Side-chain substitutions in a minibinder for nucleoid-associated protein DC005_00350

The target was the bacterial nucleoid-associated protein DC005_00350.

Target sequence: MADPHPLQGLLRQAQEMQKRLKALQEEAARERVEGSAGGGLVRVIATAGQEIVQLQIDPSLIDPADPELLADLIASACNDALRKGRDLLQAKMGSATSGLDLSKLTSLFGG

Starting binder sequence: SRVRRRAEEAAPFTDALGKELAREARRVVEAGDDSPQSRRDVEAATSVVRDLLGYADLIRWLIANN

Predicted structure:
Amino acid sequence: MADPHPLQGLLRQAQEMQKRLKALQEEAARERVEGSAGGGLVRVIATAGQEIVQLQIDPSLIDPADPELLADLIASACNDALRKGRDLLQAKMGSATSGLDLSKLTSLFGG
Amino acid sequence: SRVRRRAEEAAPFTDALGKELAREARRVVEAGDDSPQSRRDVEAATSVVRDLLGYADLIRWLIANN
């Protein structure tokens, strides 16, 4: 009763932090990660936002007699890079277990 | 890096702010304040707490990997 707006003040403060963190997430999605395959003979630069930026292929893999090895290593390196980028952003999406009890708040709103 | 520094600056406040917001929203509910404004504030608080928890994990990852 003596503090009629404690929740509203905290909410405003938290919404400002939420806005800052959303901008940080968007910046993080532009972060680059590197995947590789074949012991480094294929290296892939990707973004955490799931875009391939660059492929680096060791010339020793360019062999007209064995195009399937090159293709397999490229696919592997791309998947490795994209997985690393997904792991970065999945930290935001996977936190149902961060130590706060949200179940009580959710049940109060029927949800 | 610049991203890491921003993450380090936000880290101590994100967890604390989320917990404090959740506690205050719970206090309003437990006090029985069912006014339309209190219902809107508690609903907004619940949504913001969920976002802050997700960002806390992102912040920890950024510090650990940058």
């Amino acid at each position: 009763m003596a503090d009629p707006h404690p929740l509203q003040g905290l909410l405003r403060q938290a919404q400002e932090m939420q806005k800052r963190l959303k901008a940080l997430q968007e910046e993080a999605a532009r972060e680059r990660v590197e995947g590789s395959a074949g012991g480094g003979l294929v290296r892939v630069i990707a973004t955490a936002g799931q875009e391939i930026v660059q492929l680096q292929i060791d010339p020793s893999l360019i062999d007209p007699a064995d195009p399937e090895l090159l293709a397999d290593l490229i696919a592997s390196a791309c998947n490795d890079a994209l997985r690393k980028g997904r792991d970065l952003l999945q930290a935001k999406m996977g936190s149902a277990t961060s130590g706060l009890d949200l179940s009580k708040l959710t049940s109060l709103f029927g949800g | 890096s610049r991203v890491r520094r921003r993450a380090e600056e936000a880290a101590p406040f994100t967890d604390a702010l989320g917990k404090e917001l959740a506690r205050e929203a719970r206090r309003v509910v437990e006090a029985g304040d069912d006014s339309p404004q209190s219902r809107r504030d508690v609903e907004a608080a619940t949504s913001v707490v969920r976002d802050l928890l997700g960002y806390a994990d992102l912040i920890r990852w950024l510090i650990a990997n940058n």

All structures and binding effects were predicted by evaluating computer-modelled interfaces, and none was measured.

1. Applied to the starting binder, the first template, L52D/L58Y was predicted to disfavor binding. Binder L52 had rested against target A14 and M17, and binder L58 against target Q25 and K92. The mutant could not be placed reliably on the target. Burying a carboxylate against nonpolar side chains is usually costly, although the larger tyrosine may also have contributed.

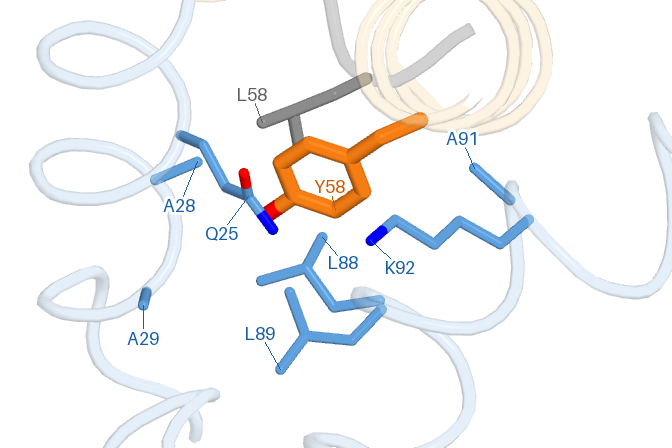
Binder L58Y near target Q25, L88 and K92, with the old side chain in gray, the new one in orange and target residues in blue. These views use one predicted model apiece and draw its polar contacts as dashes; the text follows the consensus of the predictions, so the two can differ.

2. Upon F13L/V48T, the modelled complex formed more readily, and this mutant became the template. Binder L13 kept the contact that phenylalanine had made with target M17. At binder position 48, valine had touched target L11 and A14, whereas threonine touched A14 and Q18; binder L17 also lost target A14. Threonine resembles valine in shape but carries a hydroxyl, which may suit the border between nonpolar surface and a glutamine. Neither substitution was tested alone.

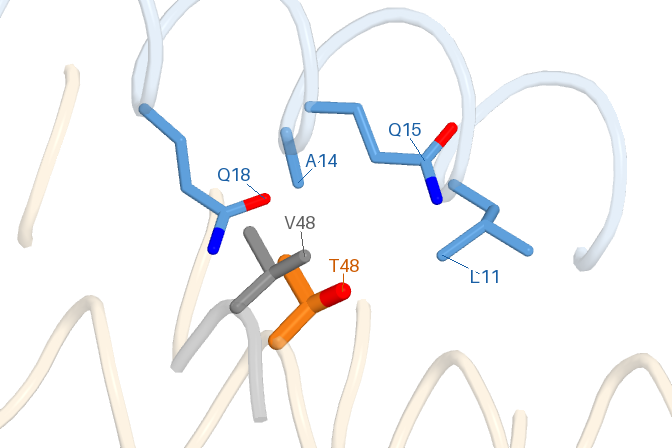
Binder V48T beside target L11, A14, Q15 and Q18.

3. Compared with the template, the L21Y/D51E mutant was predicted to bind far more weakly. Binder L21 had nestled against target L10 and L11, while binder D51 had hydrogen-bonded to target Q18. No dependable binding mode emerged. The aromatic ring may have fitted poorly among the leucines, or the longer glutamate may have misplaced the hydrogen-bonding group.

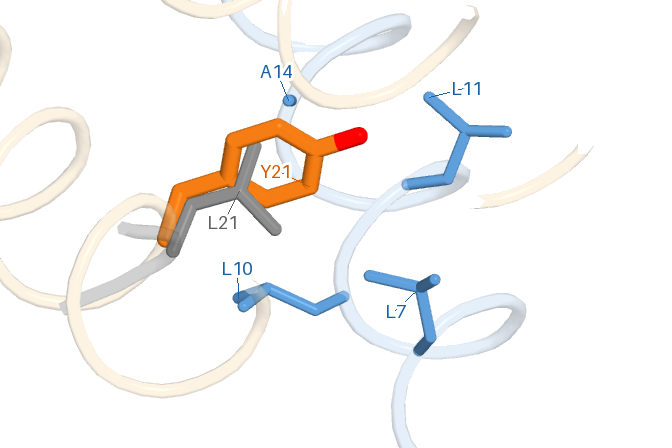
Binder L21Y with target L7, L10, L11 and A14.

4. Introduced into the template, L17Y/L21V disfavored binding in the model. Binder L17 had lain against target Q13 and M17, and binder L21 against target L10 and L11. The mutant's position on the target was uncertain. Enlarging one leucine while shortening its neighbor a helical turn away plausibly spoiled the fit of the first helix.

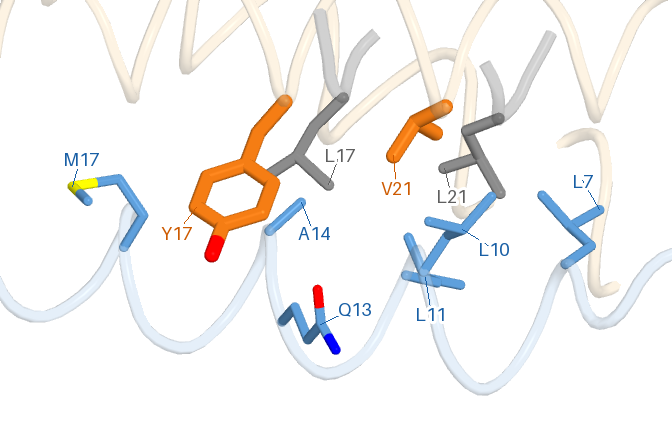
Binder L17Y/L21V facing target L10, L11, Q13, A14 and M17.

5. With E20Q/D57S, the complex was expected to form about as readily as before, and the template was retained. Binder Q20 touched target L10 just as glutamate had. Binder D57 had contacted target K92 and hydrogen-bonded to S95, including its backbone, whereas serine merely rested against target A91. Those hydrogen bonds apparently contributed little, perhaps because water competes well for such polar groups.

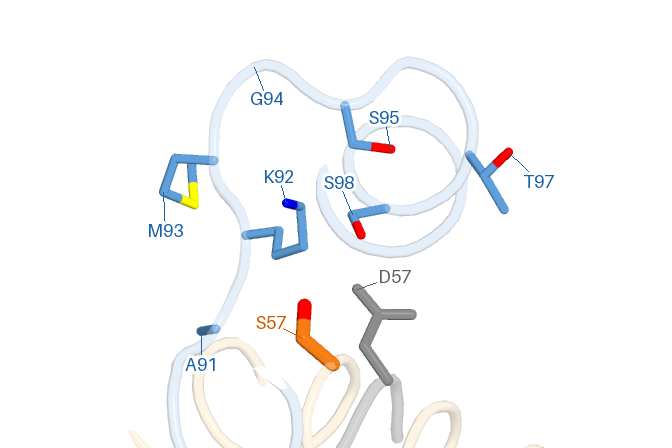
Binder D57S near target A91, K92 and S95.

6. Set against the template, the T48H/G54D mutant was computed to be the weaker binder. Binder T48 had fitted against target A14 and Q18, and binder G54 had only grazed target K92, M93 and G94. The model found no convincing arrangement for the mutant. Both substitutions added bulk where small residues faced the target, so crowding at either site was a reasonable explanation.

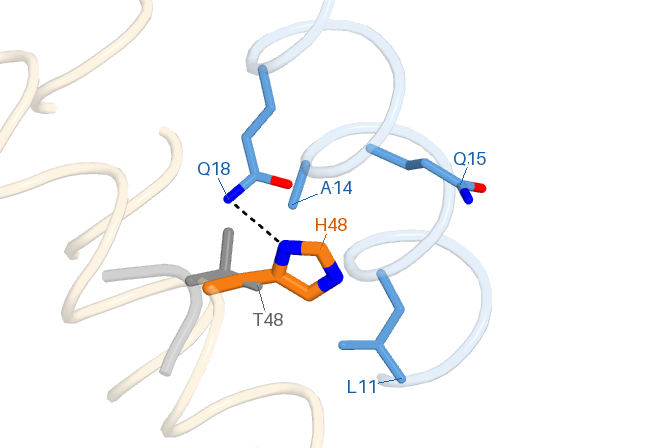
Binder T48H beside target L11, A14, Q15 and Q18.

7. Applied to the template, E9A/E20Q was essentially binding-neutral in the prediction and was not carried forward. Binder position 9 made no lasting contact as either glutamate or alanine, and position 20 again kept its contact with target L10. A leucine offers no partner for a charge, so this contact probably relied on the methylene groups that glutamate and glutamine share.

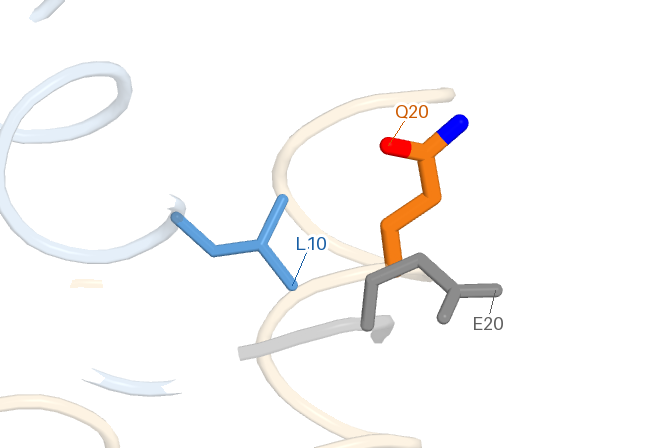
Binder E20Q next to target L10.

8. Upon L58H/N66T, the predicted complex formed less readily. Binder H58 hydrogen-bonded to target Q25, against which leucine had simply rested, and binder T66 settled against target L88, which asparagine had only brushed. Binder L17 and L52 both gained target A14. However, the salt bridge from binder R2 to target E27 disappeared, as did the contacts of binder D57 with target K92 and binder L62 with target L24. The new hydrogen bond seemingly did not repay these losses.

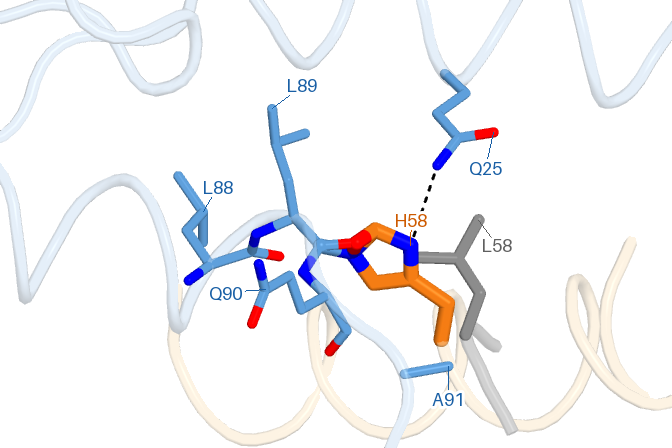
Binder L58H near target Q25, L88 and A91.

9. Relative to the template, the R6E/P12L mutant was predicted to bind far more tightly, and it became the new template. Binder R6 had touched target L24 and formed a salt bridge with E27; glutamate did neither and only skimmed target G94. Binder P12 had made no persistent contact, whereas leucine lay against target F109. The binder shifted, so that its V3, A10 and L13 gained target A91, G94 and T97, respectively. Binder R2 and V3 lost target E27, and binder L17 lost target Q13. Replacing proline probably steadied the first helix while supplying a nonpolar partner for F109, and the charge reversal may have released that helix from E27. The two effects were not separated.

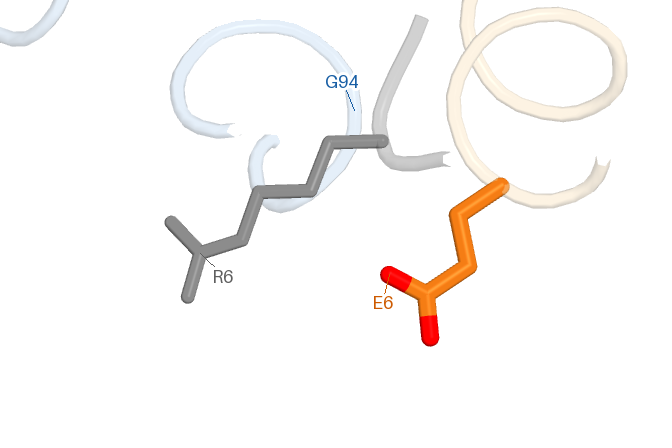
Binder R6E near target G94, with the old binder superimposed on the new pose.

10. Added to this template, A7Q/N65E strongly disfavored modelled binding. Binder A7 had touched target Q90; glutamine kept that contact, hydrogen-bonded to Q90 and reached target G94. Binder N65 had made a backbone hydrogen bond with target R86, which glutamate scarcely touched despite its complementary charge. Binder V3 also lost target A91, and binder N66 no longer rested against R86. The added hydrogen bond thus appeared to be outweighed by loosening at both ends of the binder.

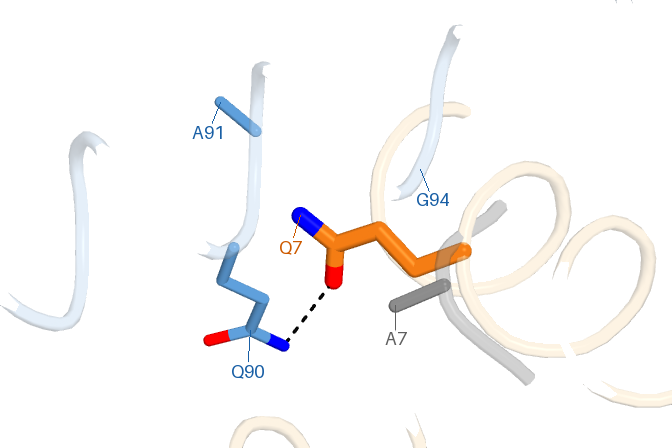
Binder A7Q with target Q90, A91 and G94.

11. Following A25K/N66V, the complex was predicted to form much less readily. The binder adopted a different pose. Its A25 had made glancing contact with target L7, whereas lysine made only glancing contact with target F109. Binder N66 had hydrogen-bonded to target R86, D87 and Q90, but valine held no stable contact. A long, charged side chain near the target's leucines may have displaced the binder, although the simultaneous loss of the asparagine left the cause open.

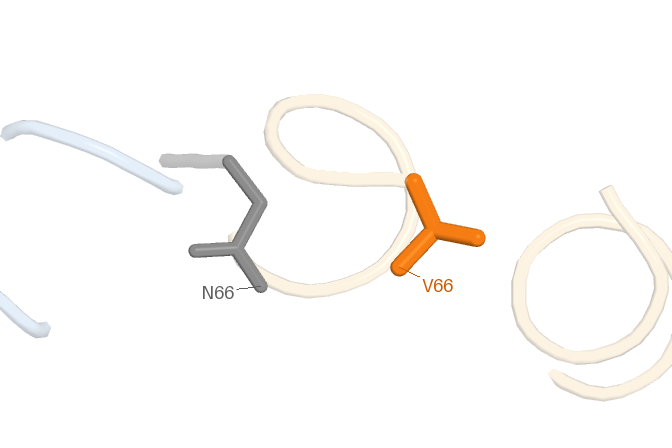
Binder N66V, with the old binder superimposed on the new pose and no target residue near enough to be drawn.

12. Beside the template, the L21P/Q37H mutant was expected to bind far more weakly. Binder L21 had covered target L10 and L11, while binder Q37 had hardly reached target Q8. No trustworthy complex was obtained. Proline was the likelier cause, since it would both remove the leucine contact and interrupt backbone hydrogen bonding within the helix.

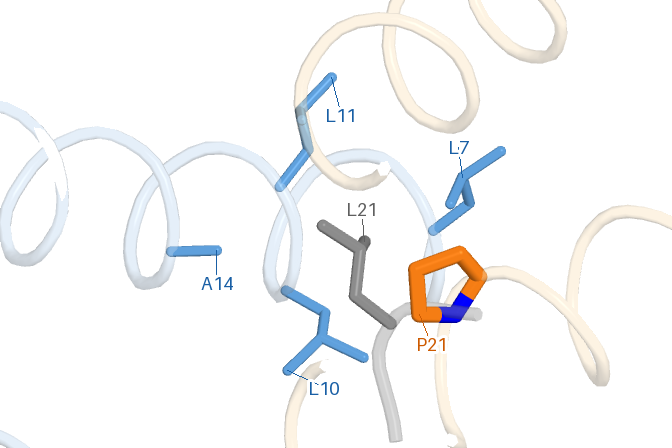
Binder L21P superimposed on the template's pose, with target L7, L10, L11 and A14.

13. Placed in the template, A10S/T14V was computed to be roughly binding-neutral, so the template stood. Binder S10 kept alanine's contact with target G94 and added a hydrogen bond to the backbone of target M93. Binder V14 leaned against target M17 and L21, which threonine had only brushed. These nearly size-preserving changes were accommodated, but the contacts did not explain the lack of a gain.

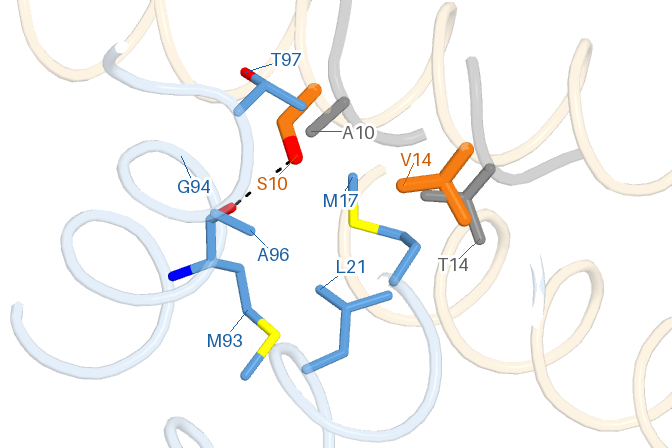
Binder A10S/T14V with target M17, L21, M93 and G94.

14. Upon L13P/L52F, the modelled complex formed far less readily. Binder L13 had sat among target M17, T97, L102 and F109, and binder L52 against target A14, M17 and Q18. The mutant had no well-defined placement. Both leucines occupied the middle of the interface, where either a helix-breaking proline or a bulkier, rigid ring could have been disruptive.

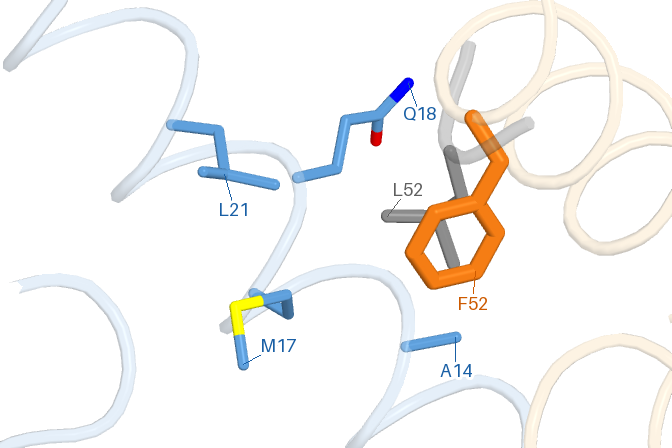
Binder L52F superimposed on the template's pose, with target A14, M17, Q18 and L21.

15. The E20H/N66M mutant and the template were predicted to bind about equally, and the template was kept. Binder H20 retained target L10 and also reached L108, while binder E24 exchanged target L7 for L10. Binder M66 gave up the asparagine's hydrogen bonds to target R86, D87 and Q90 and simply rested against Q90. This terminal network was therefore probably dispensable, unless the new nonpolar contacts compensated for it, which cast further suspicion on A25K in mutant 11.

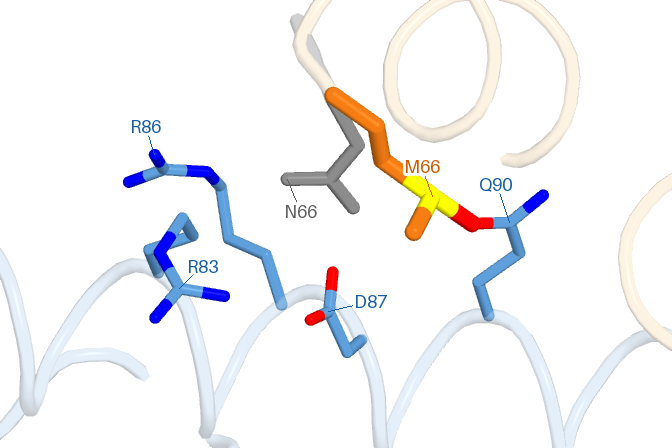
Binder N66M near target R83, R86, D87 and Q90.

16. Applied to the template, A16V/I59W was predicted to disfavor binding. Binder V16 added target L105 to alanine's contact with F109, and binder W59 extended beyond isoleucine's partner, target M93, to L21, L24 and A96. Binder V3 gained target Q90, and binder A7 and I63 gained M93. Yet binder Y55 lost both M93 and its hydrogen bond to target Q25, and binder A10 left target G94. The larger side chains seemed to win contacts at the expense of well-seated neighbors.

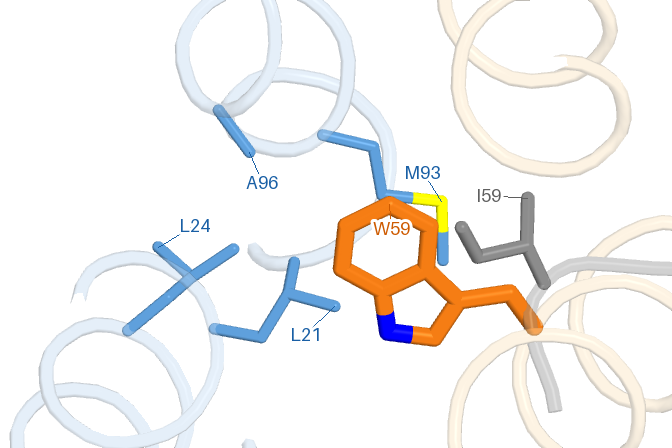
Binder I59W among target L21, L24, M93 and A96.

17. With L17M/E20Q, the complex formed about as readily in the model, and the template was unchanged. Binder M17 kept leucine's contacts with target A14 and M17 but lost L105, while binder Q20 stayed against target L10. Binder E24 gained L10, and binder L13 lost target F109. Methionine, flexible and close to leucine in size, apparently served as an adequate replacement.

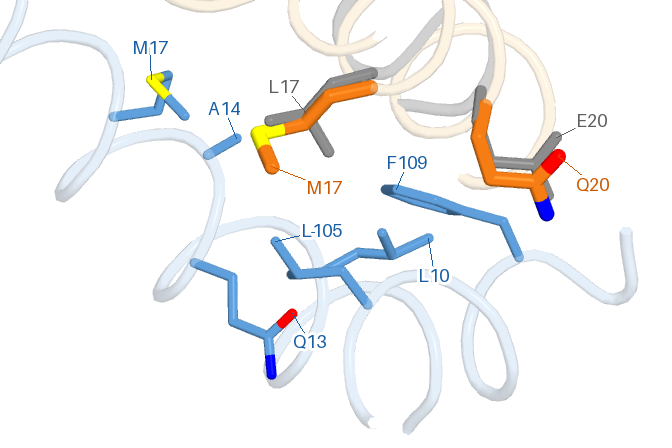
Binder L17M/E20Q with target L10, A14, M17, L105 and F109.

18. Compared with the template, the E24L/A25R mutant was a much weaker predicted binder. It took up a different pose. Binder E24 had lain along target P6 and L7, but leucine made only marginal contact with L7, and arginine lost the faint contact of binder A25 with that residue. As in mutant 11, a long cation at position 25 accompanied a changed pose, suggesting a need for a small residue, although E24L could have shared the blame.

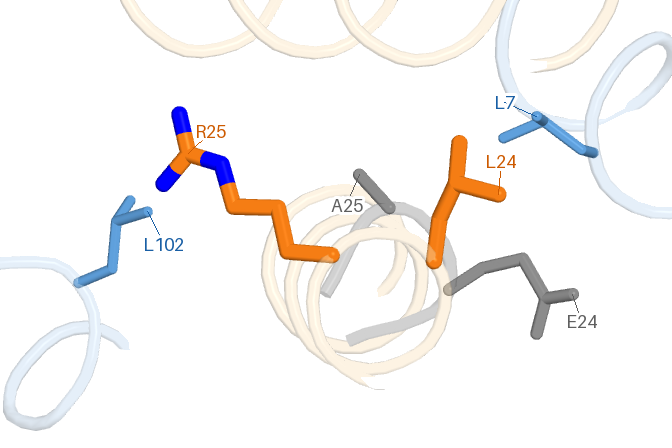
Binder E24L/A25R near target L7 and L102, with the old binder superimposed on the new pose.

19. Introduced into the template, A10H/E24L strongly disfavored binding in the prediction. Binder A10 had sat against target G94, and binder E24 against target P6 and L7. The mutant's binding mode could not be established. Glycine lets a partner approach the backbone closely, which could explain why serine had fitted at position 10 while histidine might not. However, E24L had now appeared in both of the last two mutants and remained an equally plausible cause.

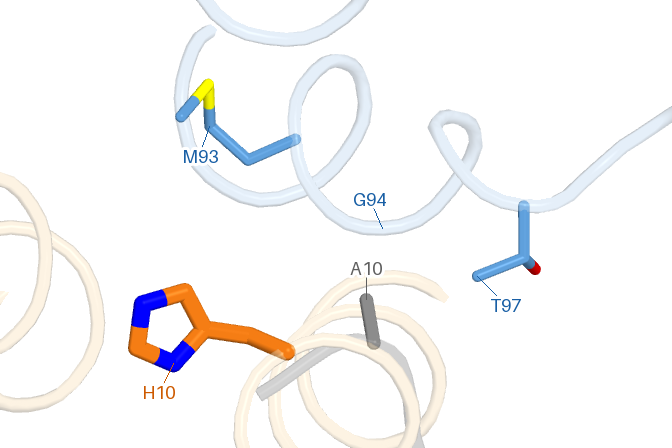
Binder A10H superimposed on the template's pose, with target M93, G94 and T97.

The best design overall was mutant 9, which carried R6E/P12L/F13L/V48T. It was predicted to bind far better than the starting design, and its interface was modelled with confidence.

Final binder sequence: SRVRREAEEAALLTDALGKELAREARRVVEAGDDSPQSRRDVEAATSTVRDLLGYADLIRWLIANN

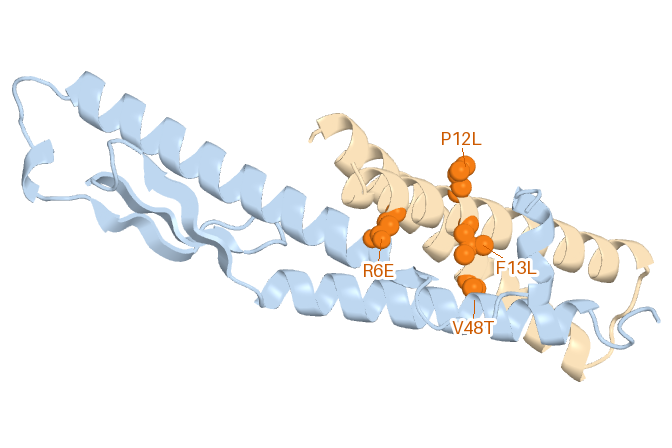
The final complex, with the target in pale blue, the binder in pale orange and the side chains that differ from the start as orange spheres.

The predictions favored a binder with unbroken helices and a core of medium-sized aliphatic side chains, although paired substitutions made each positional preference an inference. Binder L12, L13 and A16 met target F109, binder L13, L17 and L52 surrounded target M17, and binder L21 covered target L10 and L11. Methionine was tolerated at position 17, whereas every mutant that replaced L21 or L52 fared worse.

Beside this core, the models favored modestly sized polar residues, binder T48 and D51, against target Q18. They also favored leaving binder Y55 room to hydrogen-bond to target Q25, with I59 against target M93. Small residues suited binder positions 7 and 10, facing target Q90 and G94, as well as position 25, and glutamate was preferred to leucine at position 24. Position 20 accepted glutamate, glutamine or histidine, and position 66 could exchange asparagine for methionine in that last background.

The predictions argued against proline within the first helix, charge or added aromatic bulk in the core, and long cations at binder position 25. Extra hydrogen bonds or contacts brought no predicted benefit when they came at the cost of the existing fit.